Researcher: The target is a DUF2384 domain-containing protein from Gammaproteobacteria.

Target sequence: MKRVEKTEHKNISLNFPKLEKCCEELLNEDEKAYLFPILVDWTGSDVNAALWLKSETISAFGGQTGLEVCRSHNSENFVHYIQHIEIGGFA

Starting nanobody: EVQLVESGGRLVRTGGSLRLSCAASGYTGFLLNVGWFRQAPGKEREVVAAIDIPNSNTWYADSVKGRFTISRDNAKNTVYLQMNSLKPEDTAVYYCARPEDIGVTGLRPEDYDYWGQGTQVTVSS

Backbone model:
């Protein structure tokens, strides 16, 4: 009971196990803390967010999926892409 | 290949209500940015409502504002258009559409890449 309260503050990956599994060595902890809640909010679940990263292609990255972009050591640009989407709006 | 399927269109009387659904069919296609359009006989296709889930933003044409509501059920990957206080002027084929990439937002038909086949809504006097 009480041990859970202390560890949850420090490790975002415990709340998103599917996302953590697919992104473990591809993203640092700050990137995970930013991206995982956003992707879950967009897609509805940890499972769906992981599926989105694995399967949705992104034309801005030449048709790569988000996971493929991160594997190319390009996670910083992927985070910037997500940030740009969040500040968009209808023209 | 993403395919969108609209459903729920039917004949209703003036003042009635109707809910349209837009779902993805096929192997891919999260519905995060969706526009509802309509086309009446002899008129050009026009945007009615749009939703941008990443930005928590919705847009409505002035002709439907206050009467129509666009929403998404995240668990079902389904977008709805709730239409209340229907008028004969709302009679049209209704289409849902999404862009190829969630980085695209817009209100013009050319901003959208995947389209459903449409569902007929007829509002009688």
């Amino acid at each position: 009971m009480k041990r859970v309260e202390k560890t949850e503050h420090k490790n975002i990956s415990l709340n998103f196990p599917k996302l953590e599994k697919c992104c473990e060595e591809l993203l640092n902890e700050d990137e995970k803390a930013y991206l995982f809640p956003i992707l879950v909010d967009w897609t509805g679940s940890d499972v769906n967010a992981a599926l989105w990263l694995k399967s949705e292609t992104i034309s801005a990255f030449g048709g790569q999926t988000g996971l493929e972009v991160c594997r190319s050591h390009n996670s910083e640009n992927f985070v910037h892409y997500i940030q740009h989407i969040e500040i968009g709006g209808f023209a | 290949e993403v395919q969108l399927v609209e459903s729920g269109g039917r004949l209703v009387r003036t003042g009635g209500s109707l809910r349209l659904s837009c779902a993805a069919s096929g192997y891919t296609g999260f519905l995060l940015n969706v526009g509802w359009f309509r086309q009446a006989p002899g008129k050009e296709r026009e945007v009615v409502a749009a939703i941008d889930i990443p930005n928590s933003n919705t847009w409505y044409a002035d002709s439907v504002k206050g009467r129509f509501t666009i929403s998404r059920d995240n668990a079902k990957n389904t977008v709805y258009l709730q239409m209340n206080s229907l008028k004969p002027e709302d009679t049209a084929v209704y289409y849902c559409a999404r862009p190829e990439d969630i980085g695209v937002t817009g209100l013009r038909p050319e901003d959208y890449d995947y389209w459903g086949q449409g569902t007929q809504v007829t509002v009688s006097s």

Modeller: All structures and binding effects here are inferred by computation, and none is measured.

Researcher: Numbering each chain sequentially, with no antibody scheme, what does I53L in the binder's CDR2 do?

Modeller: Predicted binding is about the same, so the start remains the running best. I53 only grazes target W42, whereas leucine rests against it, and binder framework residue R72 gains a hydrogen bond to the W42 backbone. These additions bring no clear benefit.

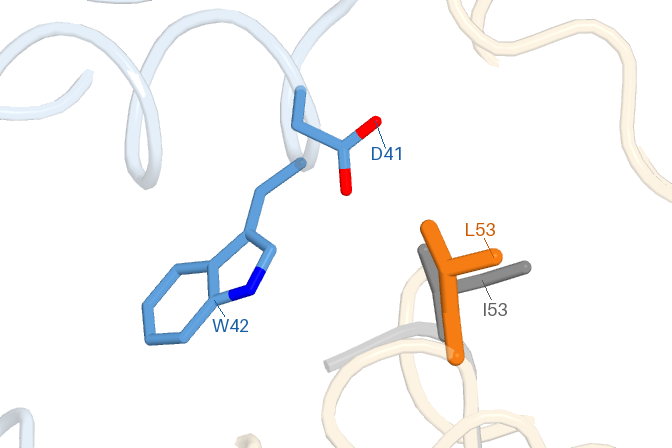
Binder substitution I53L beside target D41 and W42, with the old side chain gray, the new one orange and target residues blue. These views use one predicted model apiece and draw its polar contacts as dashes; the text counts only contacts that most of the models share.

Researcher: What about N55M in CDR2 together with R98N in CDR3?

Modeller: That mutant is predicted to bind more weakly and is dropped. Binder N55 hydrogen-bonds to the backbone of target I85 and G88 and touches E86, while binder R98 forms a salt bridge with target E56. Methionine cannot donate those hydrogen bonds, and asparagine lacks the charge. Either loss could matter, but the mutant cannot be placed reliably on the target.

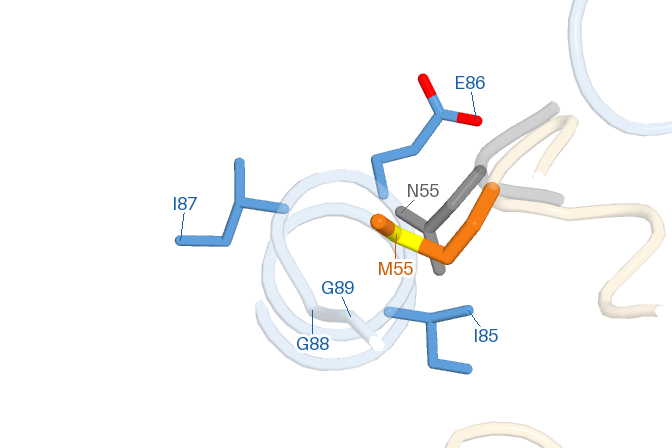
Binder N55M with the target stretch from I85 to G89.

Researcher: How does A50Y in CDR2 fare?

Modeller: It leaves predicted binding essentially unchanged and is not kept. Alanine sits against target F90, but the much larger tyrosine finds no lasting contact. Binder T105 loses its hydrogen bond to the target G89 backbone, perhaps offset by binder P54 and N74 reaching target G89 and T43, respectively.

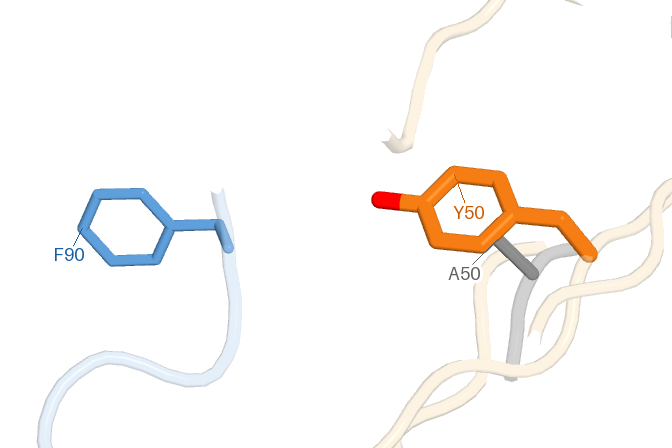
Binder A50Y near target F90.

Researcher: And F30G in CDR1 combined with N57R in CDR2?

Modeller: The pair is predicted to bind about as tightly as the start, which stays. Glycine gives up the ring's contacts with target T43, N48, L51 and W52, while arginine lies against target F90 as asparagine does. Binder T105 again loses its bond. New contacts from binder Y27 to target E56 and binder E100 to target S59 may compensate, though neither substitution is isolated.

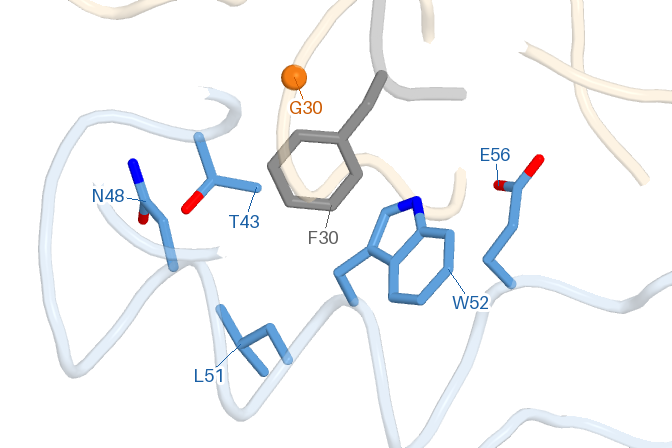
Binder F30G with target T43, N48, L51, W52 and E56.

Researcher: What happens with I53S?

Modeller: There is no appreciable change in predicted binding, and it is left out. The small, polar serine loses isoleucine's faint contact with target W42, while binder R72 bonds to that residue's backbone. Isoleucine apparently contributes little here.

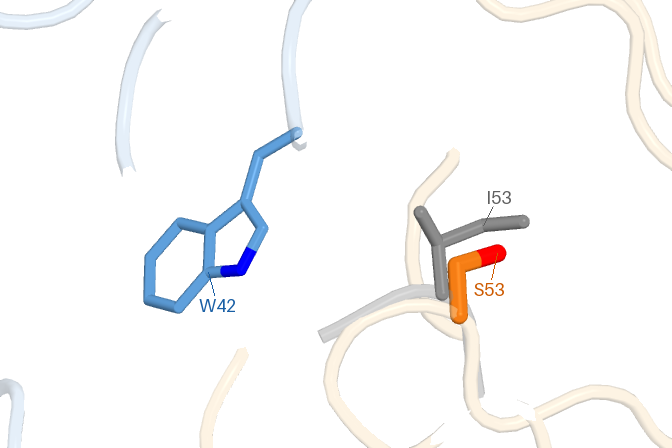
Binder I53S beside target W42.

Researcher: What does R98S do?

Modeller: This mutant is predicted to bind more weakly, so arginine stays. Serine is short and neutral and cannot reproduce the salt bridge to target E56. That is the likely cause, although the mutant's placement is too uncertain to describe new contacts.

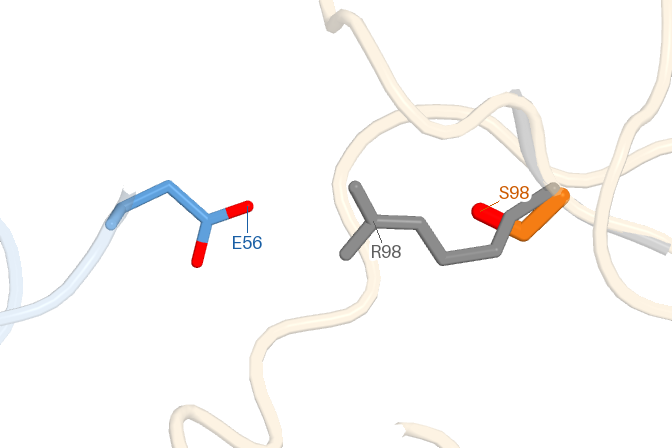
Binder R98S and target E56.

Researcher: How about G103L in CDR3?

Modeller: Predicted binding holds level, and the running best is unchanged. Glycine only brushes target Y81 and I85, whereas leucine nestles among those residues, W42 and W52. However, neighbouring binder I102 loses target W42 and I85 and picks up E56. One hydrophobic side chain seems simply to take over from another.

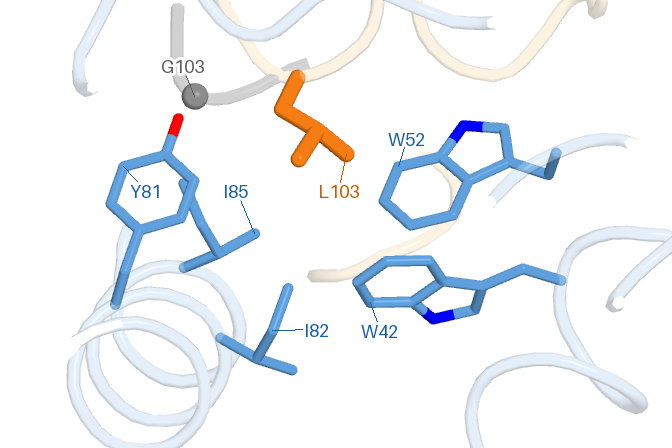
Binder G103L with target W42, W52, Y81, I82 and I85.

Researcher: And P54V in CDR2?

Modeller: Valine is predicted to bind about as well as proline and is not adopted. Proline lies against the hydrophobic target residues W42 and I85, while valine touches E86 instead. The contacts do not explain why that exchange is tolerated.

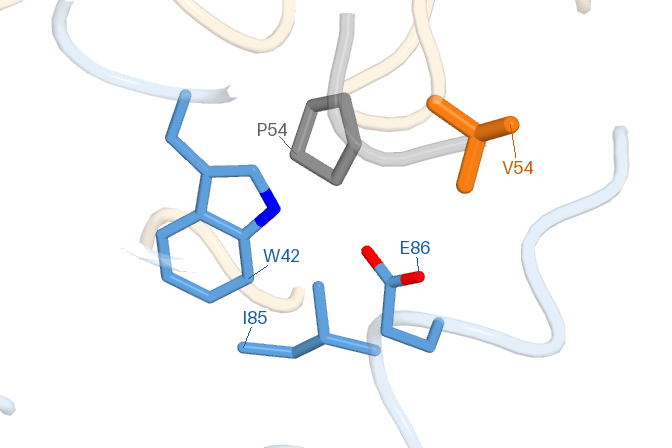
Binder P54V with target W42, I85 and E86.

Researcher: What comes of I53F plus E100K in CDR3?

Modeller: Together they are predicted to bind more tightly, and this mutant becomes the running best. Phenylalanine settles against target W42, which isoleucine hardly reaches, and aromatic rings pair well. The binder G103 backbone gains a hydrogen bond to target Y81. Binder R72 also bonds to the W42 backbone, but does so in neutral mutants too.

Neither glutamate nor lysine at binder position 100 holds a stable target contact, although reversing the charge could help at a distance, given the target's acidic residues. The credit cannot be divided between the substitutions.

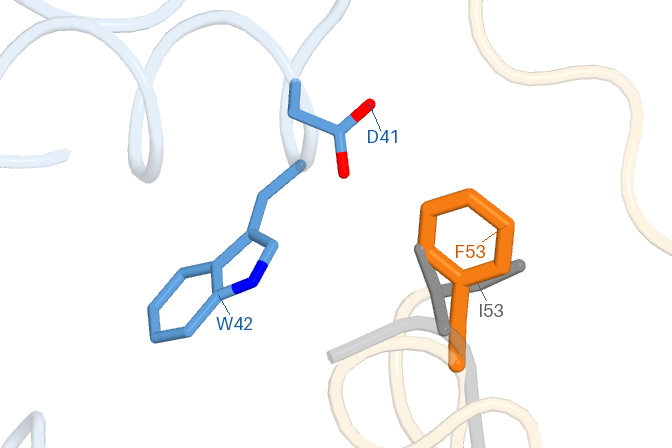
Binder I53F beside target D41 and W42.

Researcher: On that background, what does R98D do?

Modeller: It is predicted to bind far more weakly and is discarded. No dependable bound arrangement emerges. Aspartate removes the salt bridge to target E56 and would bring like charges together, which plausibly adds to the cost.

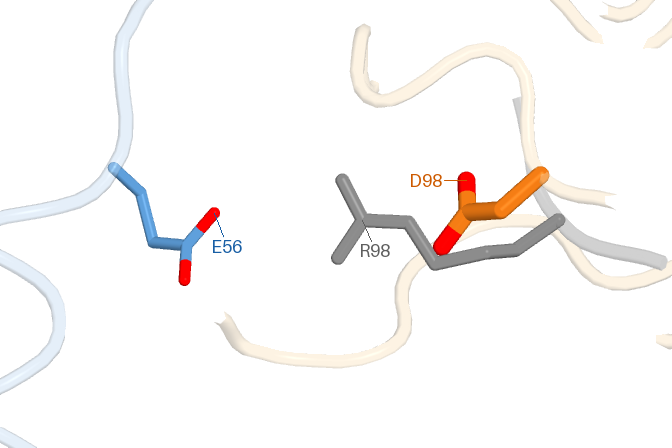
Binder R98D and target E56.

Researcher: What about S56K in CDR2?

Modeller: With lysine there, the nanobody is predicted to bind more tightly, so S56K joins the running best. Serine has no consistent partner, whereas the long, positive lysine forms a salt bridge with target D41. Binder Y27 also meets target L51, while binder N55 loses a hydrogen bond to the target I87 backbone. The new charge pair is the likeliest source of the gain.

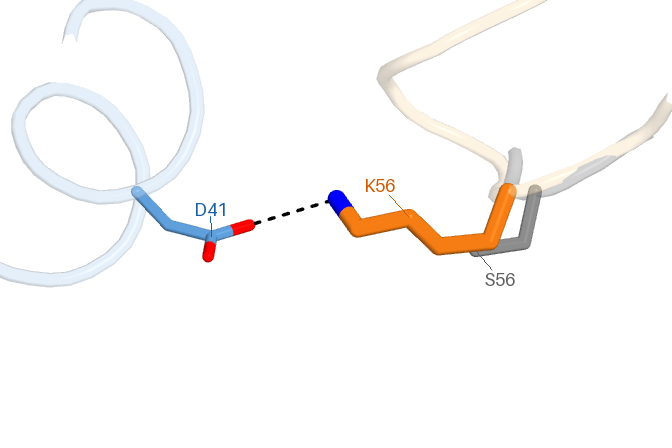
Binder S56K and target D41.

Researcher: How does N55D compare?

Modeller: The mutant is predicted to bind much more weakly and is set aside. Asparagine bonds to the target I85 backbone and touches E86, but aspartate keeps no regular contact. Its side chain cannot donate a hydrogen bond and may be repelled by E86. Binder K56 also loses its salt bridge, and binder N74 its bond to the target G44 backbone. New contacts from binder D52 and N57 to target G89, and from N74 to target W42, apparently cannot compensate.

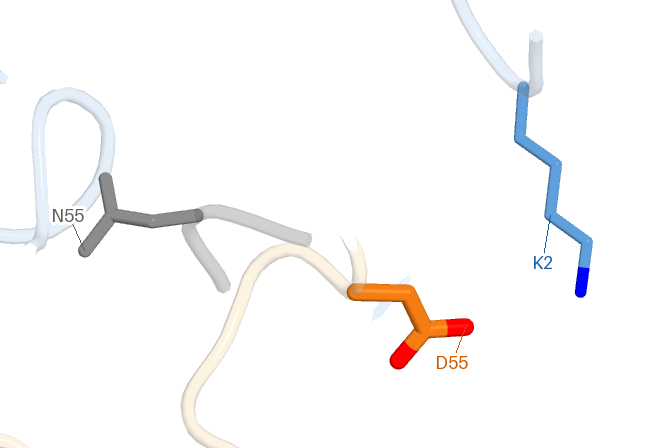
Binder N55D with target K2, the old binder superimposed on the new pose.

Researcher: And R98Q?

Modeller: Glutamine gives a mutant predicted to bind far more weakly, so R98 is retained. Its position on the target is unresolved. Glutamine is fairly long and polar but cannot form the salt bridge with target E56, suggesting that polarity without positive charge is insufficient.

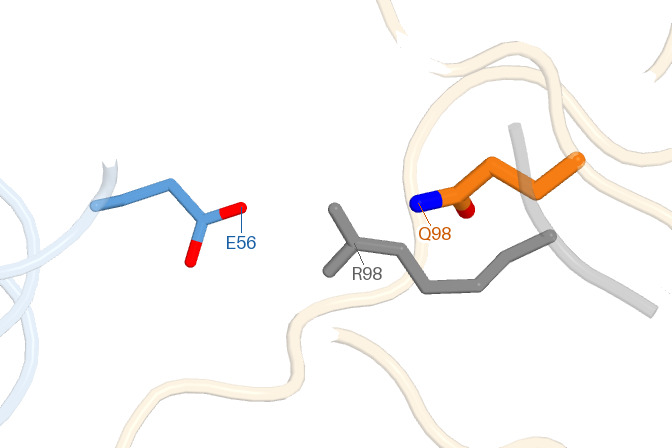
Binder R98Q and target E56.

Researcher: What is the effect of N55S?

Modeller: This one is predicted to bind more tightly and becomes the running best. Serine gives up the bond to the target I85 backbone, stays against E86 and adds G88. Binder D52 hydrogen-bonds to the target G89 backbone, binder N57 touches G89, and binder F53 reaches target D41. Meanwhile, binder F30 leaves target L51, and binder N74 and T105 lose their bonds to the backbone of target G44 and G89.

A small, neutral residue may fit better beside this glycine-rich target loop. The new G89 contacts also appear with N55D, so they cannot explain the result alone.

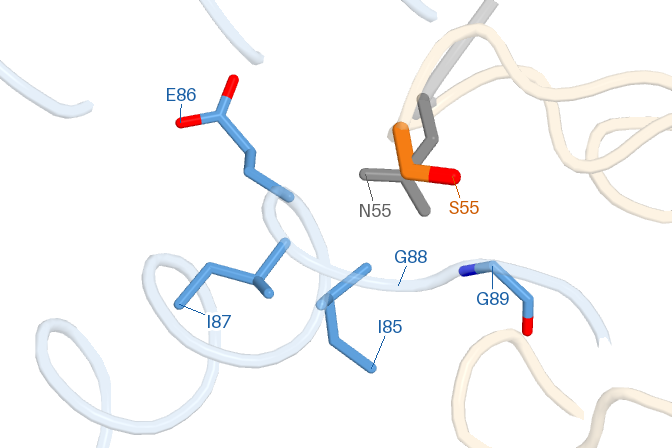
Binder N55S with the target stretch from I85 to G89.

Researcher: How does F30I turn out?

Modeller: It is predicted to bind more weakly, and phenylalanine stays. Binder F30 now spans target T43, N48, W52 and E56, with its backbone hydrogen-bonded to E56. Isoleucine keeps only T43 and W52. Reduced coverage may be the cost here, but F30G is tolerated alongside N57R in the starting design, so the ring's value seems to depend on context.

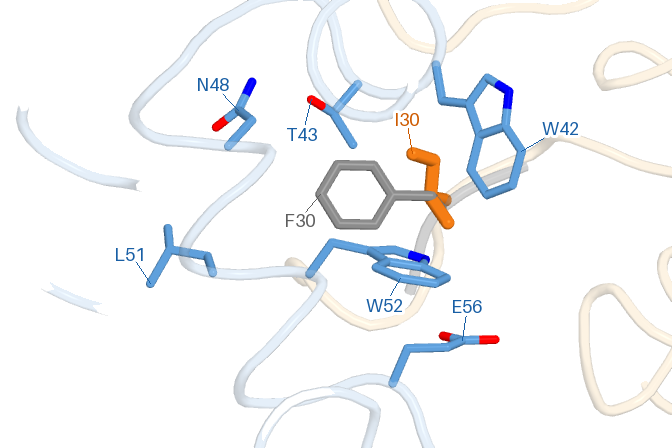
Binder F30I with target T43, N48, W52, E56 and their neighbours.

Researcher: What about D52H in CDR2?

Modeller: Predicted binding is much the same, so it is not carried forward. Histidine loses aspartate's bond to the target G89 backbone, keeps F90 and adds I85. Binder S55 and N57 gain hydrogen bonds to the target G88 backbone, which looks like an even trade along that loop.

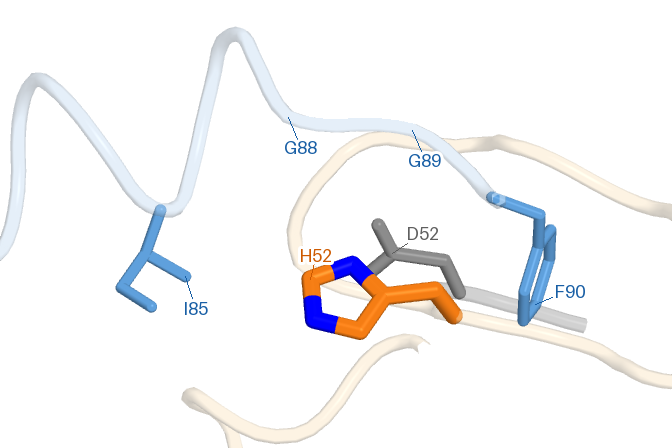
Binder D52H with target I85, G88, G89 and F90.

Researcher: And S55T together with R98S?

Modeller: The combination is predicted to bind far more weakly and is rejected. Threonine keeps serine's contacts with target E86 and G88 and adds I87, but serine at binder position 98 loses the salt bridge to target E56 without replacing it. Binder F30 also lets go of E56, and binder I102 of target Y81, while binder T105 gains target F90. R98S is the likelier cause, since it weakens predicted binding alone, though threonine may contribute.

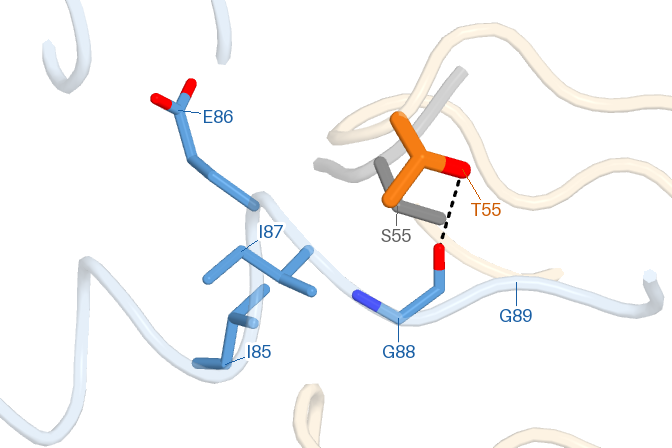
Binder S55T with the target stretch from I85 to G89.

Researcher: Which design is best overall?

Modeller: The one carrying I53F, N55S, S56K and E100K. It is predicted to bind far more tightly than the start, and its interface is modelled with confidence.

Final sequence: EVQLVESGGRLVRTGGSLRLSCAASGYTGFLLNVGWFRQAPGKEREVVAAIDFPSKNTWYADSVKGRFTISRDNAKNTVYLQMNSLKPEDTAVYYCARPKDIGVTGLRPEDYDYWGQGTQVTVSS

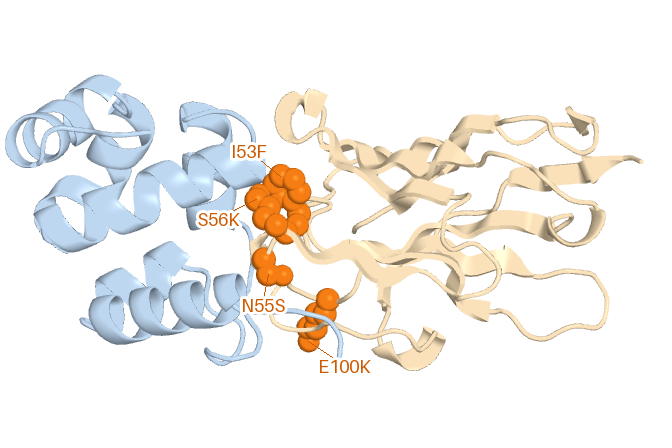
The whole final complex, with the target pale blue, the binder pale orange and side chains that differ from the start as orange spheres.

Researcher: What does this target want from a binder?

Modeller: The predictions favor long, positive side chains facing its acidic residues: binder R98 opposite target E56, and binder K56 opposite target D41. They also favor hydrophobic cover, with binder F30, L32, F53, P54 and I102 over the target's helical surface around W42, W52 and I85, and binder A50, W59 and L107 around target F90. F53 and K100 are supported only as a pair. Beside target E86 and G88, binder position 55 does best with small, neutral serine.

The predictions argue against replacing binder R98, putting aspartate at 55 or exchanging F30 for isoleucine. Extra bulk at binder position 50 or 103 brings no expected gain in affinity, perhaps because the new contacts come at the expense of existing ones.